# Nanobody variants against a Saccharomycetales ribosomal protein/NADH dehydrogenase domain-containing protein

Target sequence: MSKYVLPKAVKEIRFHLSQVAEASTPLRNFLVSSYPTLHKNNPALPILIREAQSAKPTVFVRFEKGVEVKKDLNGLDKSQIEGELKNLLGI

Starting nanobody (the binder), numbered sequentially along the chain: QVQLQESGGGLVQAGGSLRLSCTTSGFTVSDNTLSWFRQAPGEEREFVGAIMGSGGMTYYADSVKGRFTISRDNAKNTFYLQMNSLKTEDTAVYYCAADGLDDDTDKAKKYWGQGTQVTVSS

Structure prediction before any mutation:
Amino acid sequence: MSKYVLPKAVKEIRFHLSQVAEASTPLRNFLVSSYPTLHKNNPALPILIREAQSAKPTVFVRFEKGVEVKKDLNGLDKSQIEGELKNLLGI
Amino acid sequence: QVQLQESGGGLVQAGGSLRLSCTTSGFTVSDNTLSWFRQAPGEEREFVGAIMGSGGMTYYADSVKGRFTISRDNAKNTFYLQMNSLKTEDTAVYYCAADGLDDDTDKAKKYWGQGTQVTVSS
Repeated sequence: MSKYVLPKAVKEIRFHLSQVAEASTPLRNFLVSSYPTLHKNNPALPILIREAQSAKPTVFVRFEKGVEVKKDLNGLDKSQIEGELKNLLGI
Repeated sequence: QVQLQESGGGLVQAGGSLRLSCTTSGFTVSDNTLSWFRQAPGEEREFVGAIMGSGGMTYYADSVKGRFTISRDNAKNTFYLQMNSLKTEDTAVYYCAADGLDDDTDKAKKYWGQGTQVTVSS
């Protein structure tokens, strides 16, 4: 149950992806398996998933004091996406 | 101002069904990630499921997969939780929530409803 318990400094997560394009399939699969746990362990945290036909798979994390980071997830498989997300979140 | 209001809770026997509604105002349903959570007495709030506003993809907690279905009616600014094959373990206060962009700040925010009680008796 400690999986994806995030630091208080994390203020929002946004995922951009395509609901149809193959380039987004690894991110879609990651979210199907991990989105419930992210919400369960961080119920007050806004987690926005934005879907558009031409969207490239991308994650944005906003921290306190307005610090925001972006990571292009194109070309990564599911486990690589998990690793990158953990690095961004400091977990 | 953004508002979410749950309705449809009540007492139901195990094995039964119940449909919850969440009526929203002050935001565009299709621009938000819409979720149901629940909280049993003495427990932390638990994710139940979500539906994406634009693409319609749904996500469910393992404990409710195959039994619960989320849907939406964008014209009525309403989304629903259809609960089938209810178990006593499903007894909780159910909350709807929205994750969307705040027009004033262009930052994501989570908005909560007031909650509706669901009680499943054996």

All structures and binding effects described here come from computation, not from measurement.

## Step 1: L101I

Binder residue L101, in CDR3, rests against target L48. Grafting L101I onto the starting design, which serves as the initial template, leaves its predicted grip on the target about the same. I101 still meets L48, and the backbone of binder D31 gains a hydrogen bond to target R50. The two similar hydrophobic side chains appear interchangeable here, and the template keeps L101.

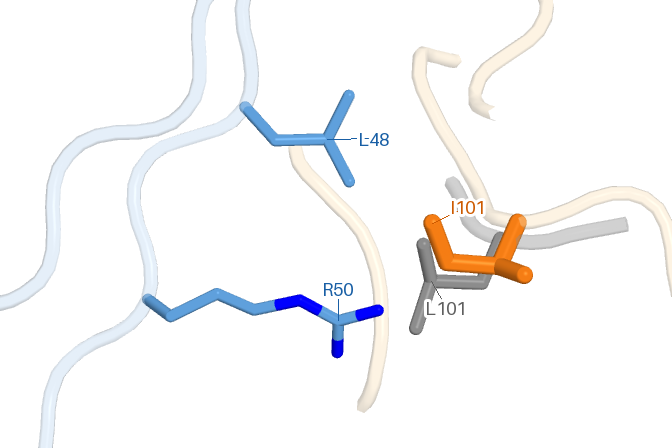
L101I beside target L48 and R50, with the old side chain in gray, the new one in orange and target residues in blue. Only one of the repeated predictions is pictured each time, with dashes for its possible hydrogen bonds; a bond that most other predictions lack is treated as absent in the text.

## Step 2: D31T

In CDR1, D31 only grazes target L48 and R50. The computed effect of D31T on binding is neutral. T31 brushes R50, while binder A108 and K110 gain contacts with target P46 and L45, respectively. This side chain probably contributes little, and the mutation is not retained.

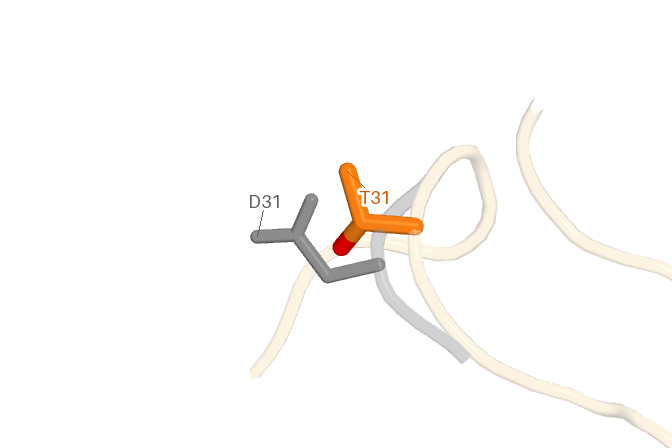
D31T, with no target residue near enough to be drawn.

## Step 3: T33D

T33, also in CDR1, hydrogen-bonds to the backbone of target I49. Once T33D is introduced, the modelled interaction strengthens. D33 keeps that bond and adds a salt bridge to target R50, the likely source of the gain. Elsewhere, the binder's D31 backbone bonds to R50, its A50 and M52 meet target Y35, and its K110 leaves target P46. This variant becomes the template.

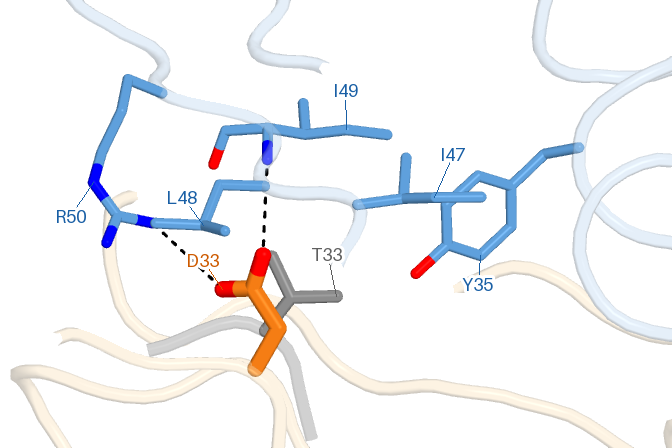
T33D with target Y35, I47, L48, I49 and R50.

## Step 4: D33E

D33E lengthens by one methylene the acidic side chain that engages target I49 and R50. The variant is predicted to be affinity-lowering. E33 loses both the hydrogen bond and the salt bridge, and only skims target Y35 and I47 to I49. Since the charge is unchanged, the placement of the carboxylate probably matters. D33 stays.

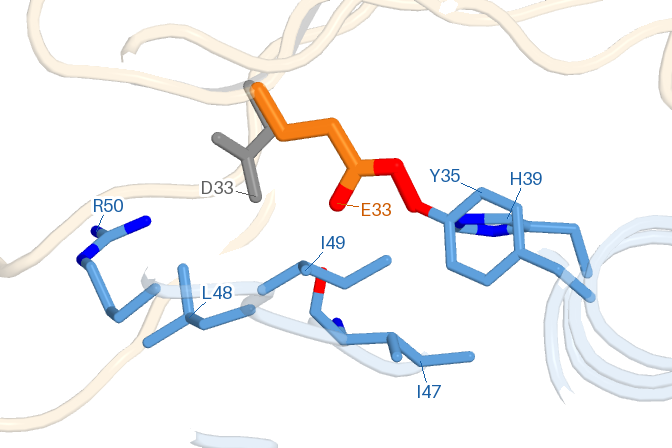
D33E with target Y35, H39 and I47 to R50.

## Step 5: D99M

In the template, CDR3 residue D99 hydrogen-bonds to the backbone of target I47. Grafting on D99M greatly loosens the predicted grip. The binder can no longer be placed reliably on the target, so new contacts cannot be assigned. Methionine removes the carboxylate and may be too long for the space beside this strand. The mutation is dropped.

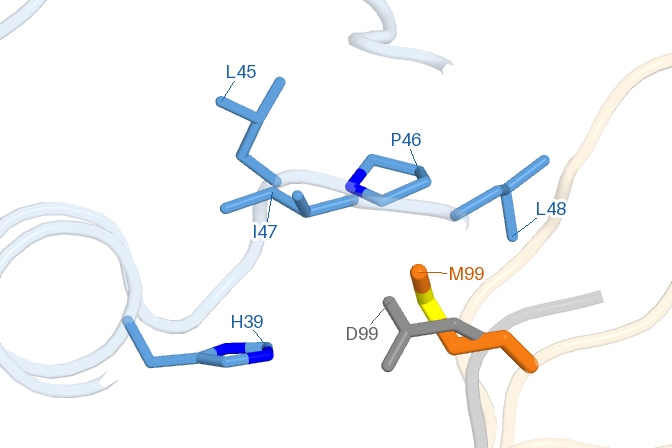
D99M with target H39 and L45 to L48.

## Step 6: K110Y

K110, in CDR3, hydrogen-bonds to target H39 and lies against target loop residues P43 and A44. The predicted effect of K110Y on binding is strongly negative. No dependable model of the complex emerges. A rigid, uncharged ring plausibly cannot follow the path of the flexible lysine along this loop, and the template keeps K110.

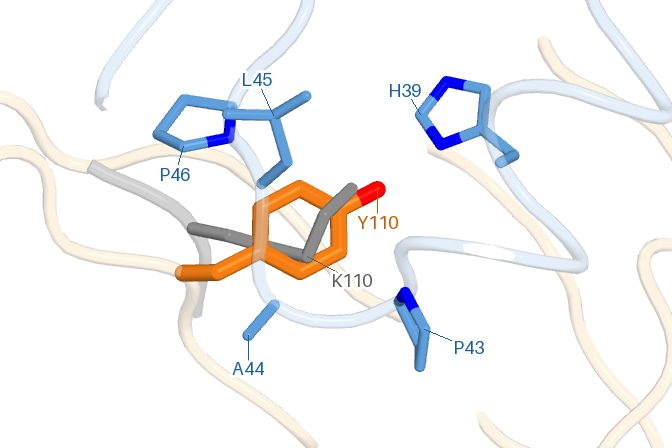
K110Y laid onto the template's pose, with target H39 and P43 to P46.

## Step 7: L101I

L101I is now tested on the template carrying D33, where L101 makes only glancing contact with target L48. With the mutation in place, the modelled interaction persists essentially unaltered. I101 sits more firmly against L48, but this alone seems too small a change to matter. The mutation is not carried forward.

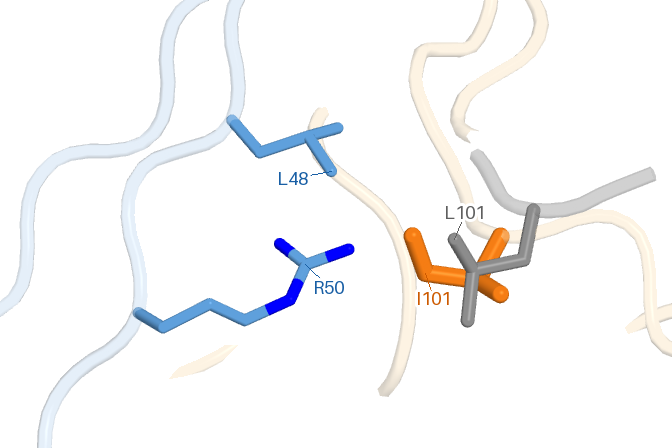
L101I in the D33 template, with target L48 and R50.

## Step 8: K110R

K110R preserves the positive charge of the residue that contacts target H39, P43 and A44. The variant is computed to be affinity-lowering. R110 keeps the hydrogen bond to H39 and bonds to the backbone of target P43 and L45. Binder D99 gains contact with target P46, while binder W112 loses P43. These contacts do not clearly explain the decline, although the bulkier group may fit less well. K110 remains.

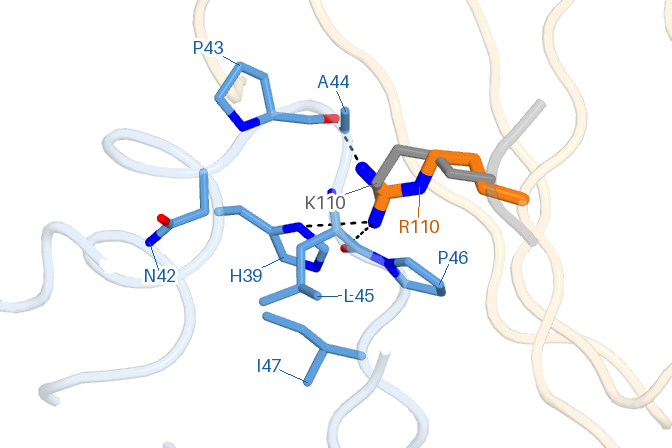
K110R with target H39 and N42 to I47.

## Step 9: S35D

S35, in CDR1, has no consistent contact with the target. Grafting S35D onto the template loosens its predicted grip. D35 reaches target Y35 and H39 only marginally, and the hydrogen bonds from binder D99 to target I47 and from binder K110 to H39 disappear. An added charge without a good partner may unsettle its neighbours. The template is unchanged.

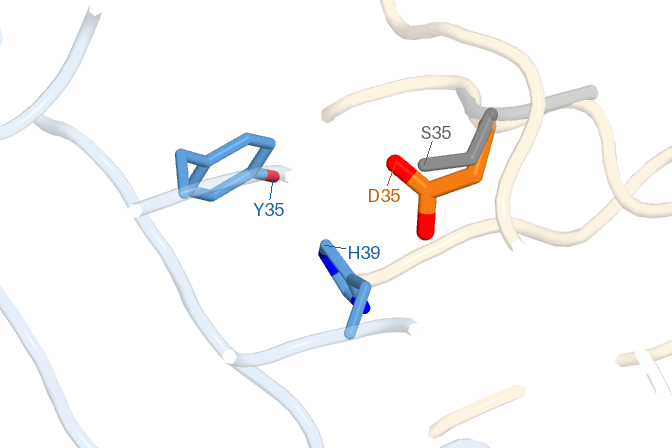
S35D with target Y35 and H39.

## Step 10: G100I

G100, in CDR3, lies just within reach of target L48. The computed effect of G100I on binding is positive, although I100 itself makes no lasting target contact. Binder F37, S54 and D99 gain packing with target P43, E51 and P46, respectively, while binder D31, M57 and K110 lose their links to target R50, R28 and H39.

The contacts offer no direct explanation, but replacing glycine with a branched residue may restrict CDR3 to a favorable shape. The template now carries T33D and G100I.

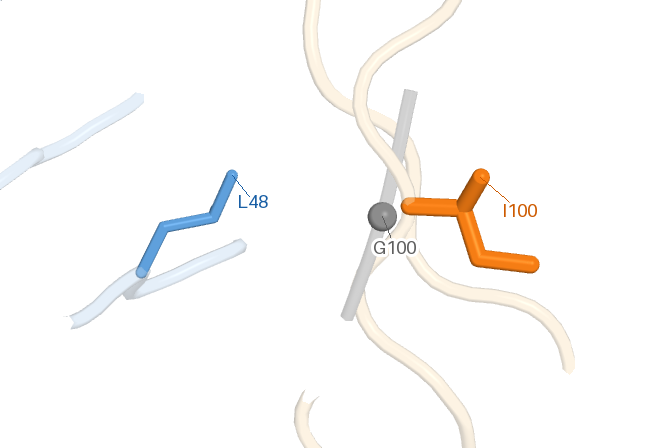
G100I with target L48.

## Step 11: A108R

CDR3 residue A108 hydrogen-bonds through its backbone to target E12 and nestles among target E12, P46 and L48. Once A108R is introduced, the predicted interaction weakens sharply, and no credible bound arrangement is found. Arginine could in principle pair with E12, but a site that suits a methyl group probably lacks room for it. A108 is kept.

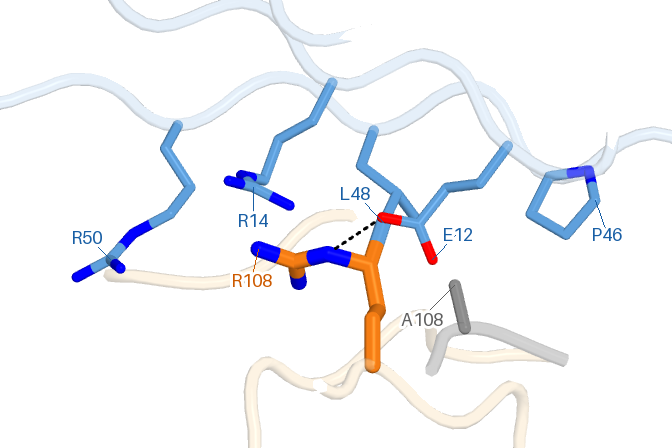
A108R with target E12, R14, P46, L48 and R50.

## Step 12: D33L

D33L puts a nonpolar side chain of similar shape in place of the aspartate that bonds to target I49 and R50. The variant is predicted to be strongly affinity-lowering, and its position on the target is uncertain. The leucine side chain can form neither the hydrogen bond nor the salt bridge, which likely accounts for the loss. The mutation is discarded.

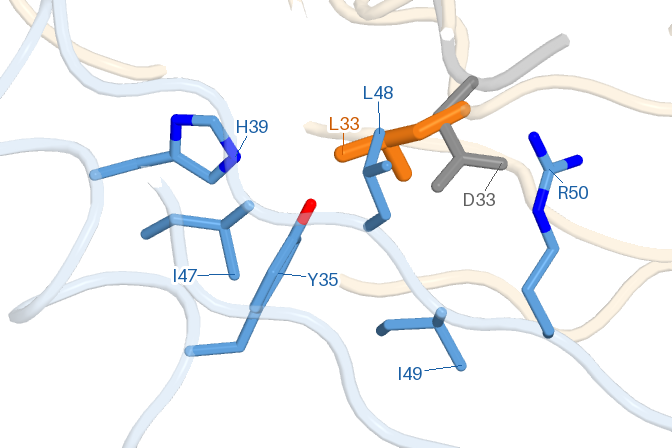
D33L with target Y35, H39 and I47 to R50.

## Step 13: D99L

In the current template, D99 lies against target P46 and L48. Grafting on D99L severely loosens the computed grip, leaving no well-defined complex. Those nonpolar neighbours might seem to suit leucine, yet it fares as methionine does. The position appears to need a small or acidic residue, perhaps because the target's polar backbone is close by. D99 stays.

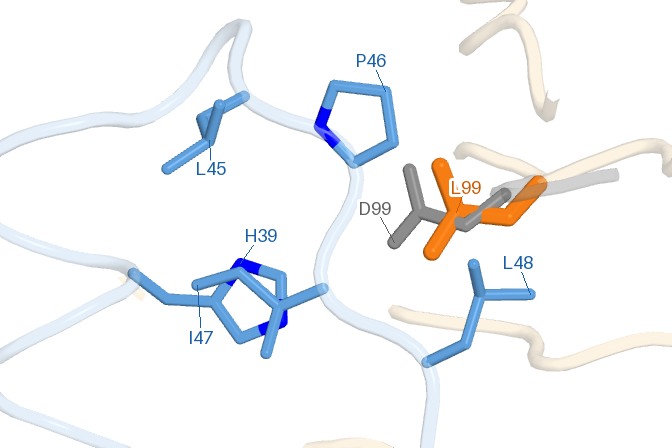
D99L with target H39 and L45 to L48.

## Step 14: M52F

M52, in CDR2, contacts Y35 on a target helix and I49 on a target strand. The predicted effect of M52F on binding is strongly negative. F52 touches the same residues, but binder S54 loses its packing with target E51, and binder Y59 loses I49. The stiff ring may displace its neighbours, though these modest changes do not fully explain so large a drop. M52 is retained.

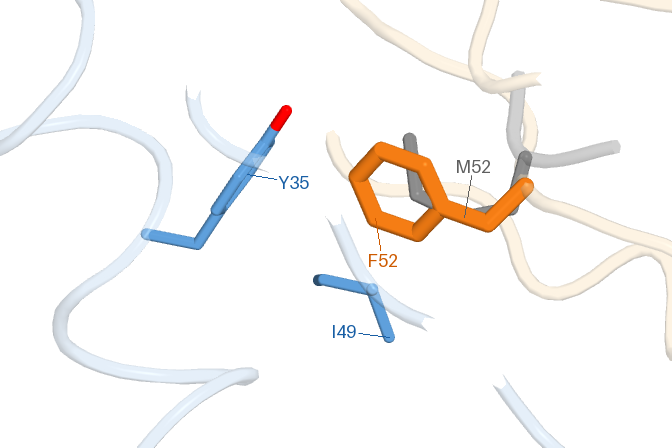
M52F with target Y35 and I49.

## Step 15: L101I

L101I is applied to the template carrying I100, in which L101 lightly brushes target E12, R14, L48 and R50. Once it is introduced, the modelled interaction strengthens. I101 settles against R14 and L48, and binder D106 gains a salt bridge and a backbone hydrogen bond to R14.

The same mutation is neutral in steps 1 and 7, so its benefit appears to depend on the adjacent I100, possibly through the shape of the loop. L101I joins the template.

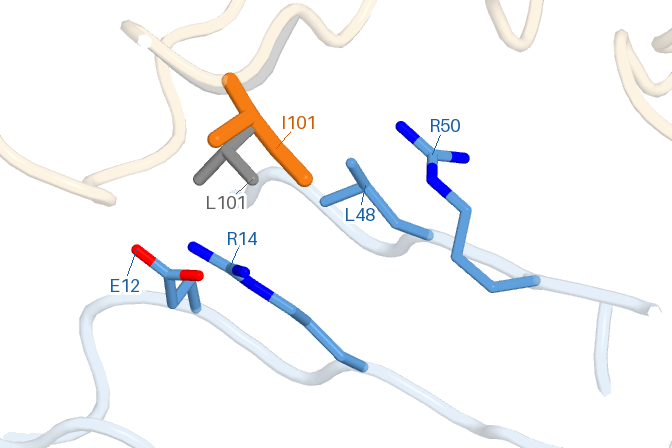
L101I in the I100 template, with target E12, R14, L48 and R50.

## Step 16: Y59G

Y59, in CDR2, covers a hydrophobic patch formed by target L31, V32, Y35, P36 and I49. Variant Y59G is predicted to be affinity-lowering. G59 keeps only a faint contact with P36, and binder F37 loses target H39. New hydrogen bonds from binder D31 and N32 to target R50 apparently cannot make up for the surface that the ring buries. The template keeps Y59.

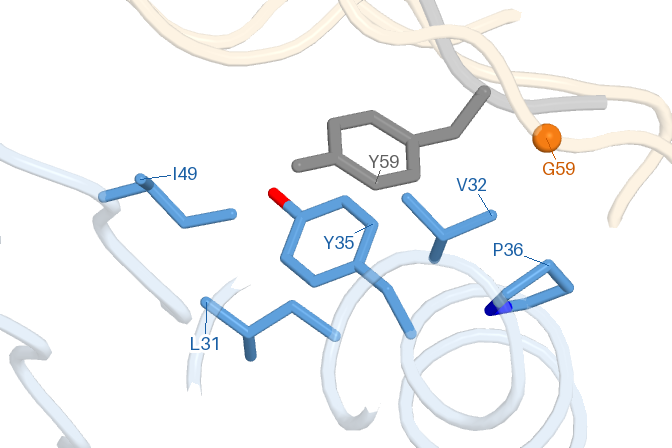
Y59G with target L31, V32, Y35, P36 and I49.

## Step 17: D33W

D33 still bonds to the target's I49 backbone and pairs with its R50. Grafting D33W onto the template greatly loosens its predicted grip, and the binder finds no convincing position. Tryptophan removes the negative charge and probably crowds the strand that aspartate approaches closely. The mutation is not kept.

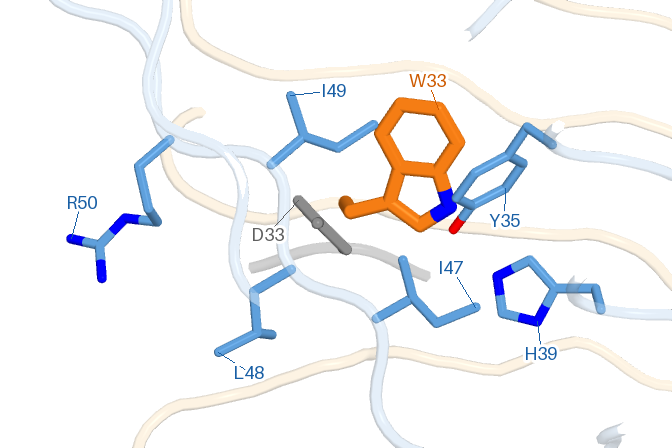
D33W with target Y35, H39 and I47 to R50.

## Step 18: M52E

M52E introduces a carboxylate where methionine meets target Y35 and I49. Its computed effect on binding is strongly negative, with no trustworthy complex to inspect. Burying a charge against these residues is likely costly, and nearby target E51 may repel it. Together with M52F, this suggests a need for both nonpolar character and flexibility. M52 stays.

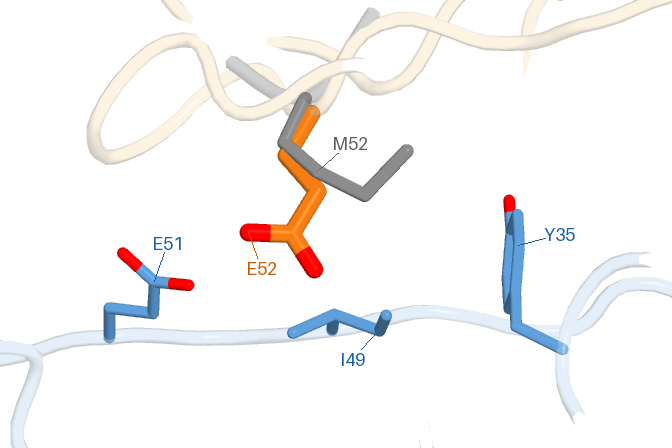
M52E laid onto the template's pose, with target Y35, I49 and E51.

## Step 19: D33E

D33E is tested on the template carrying I100 and I101, where D33 retains its bonds to target I49 and R50. Once the mutation is introduced, the predicted interaction weakens. This time E33 keeps the hydrogen bond to the I49 backbone and leans on target L48, but the salt bridge is again missing. That loss, shared with step 4, is the likely cause, and D33 remains.

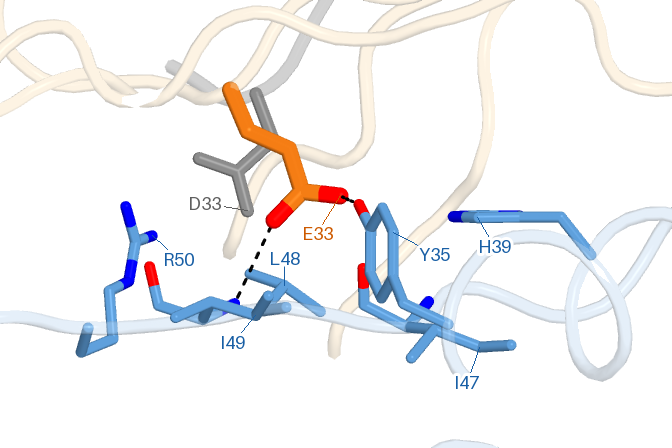
D33E in the I100 and I101 template, with target Y35, H39 and I47 to R50.

## The final design and the target's preferences

The best design combines T33D, G100I and L101I. It is predicted to bind far better than the starting nanobody, and its interface is modelled with moderate confidence.

Final sequence: QVQLQESGGGLVQAGGSLRLSCTTSGFTVSDNDLSWFRQAPGEEREFVGAIMGSGGMTYYADSVKGRFTISRDNAKNTFYLQMNSLKTEDTAVYYCAADIIDDDTDKAKKYWGQGTQVTVSS

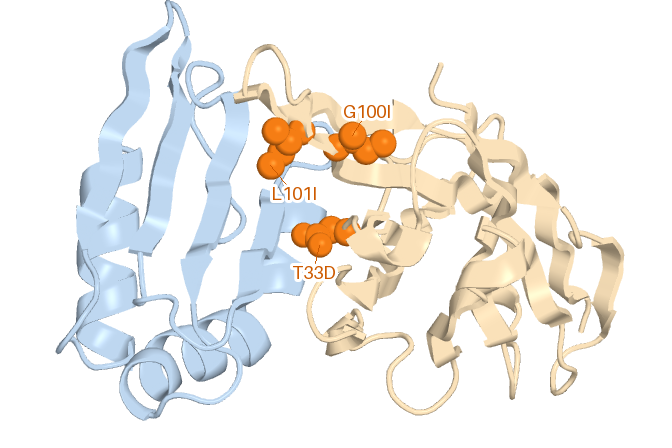
The whole final complex, with the target in pale blue, the binder in pale orange and the side chains that differ from the start as orange spheres.

Along the target's strands, the predictions favor precisely placed acidic groups. Aspartate at binder position 33 engages both the I49 backbone and R50 of the target, whereas threonine and glutamate do less well, and leucine and tryptophan far less well. In CDR3, isoleucine is favored at position 100 and, with that in place, at 101, where it contacts target R14 and L48 and accompanies a salt bridge from binder D106 to R14.

Around the target's Y35 helix, the models favor hydrophobic coverage, with a flexible methionine at binder position 52 and a large side chain such as tyrosine at 59. Binder framework residues F37 and F47 extend this surface toward target H39, although neither is varied here.

The predictions also favor keeping the binder's short, acidic D99, its small A108 and its slender, basic K110. They argue against long hydrophobic residues at 99, bulkier ones at 52, 108 or 110, and negative charge at 35 or 52.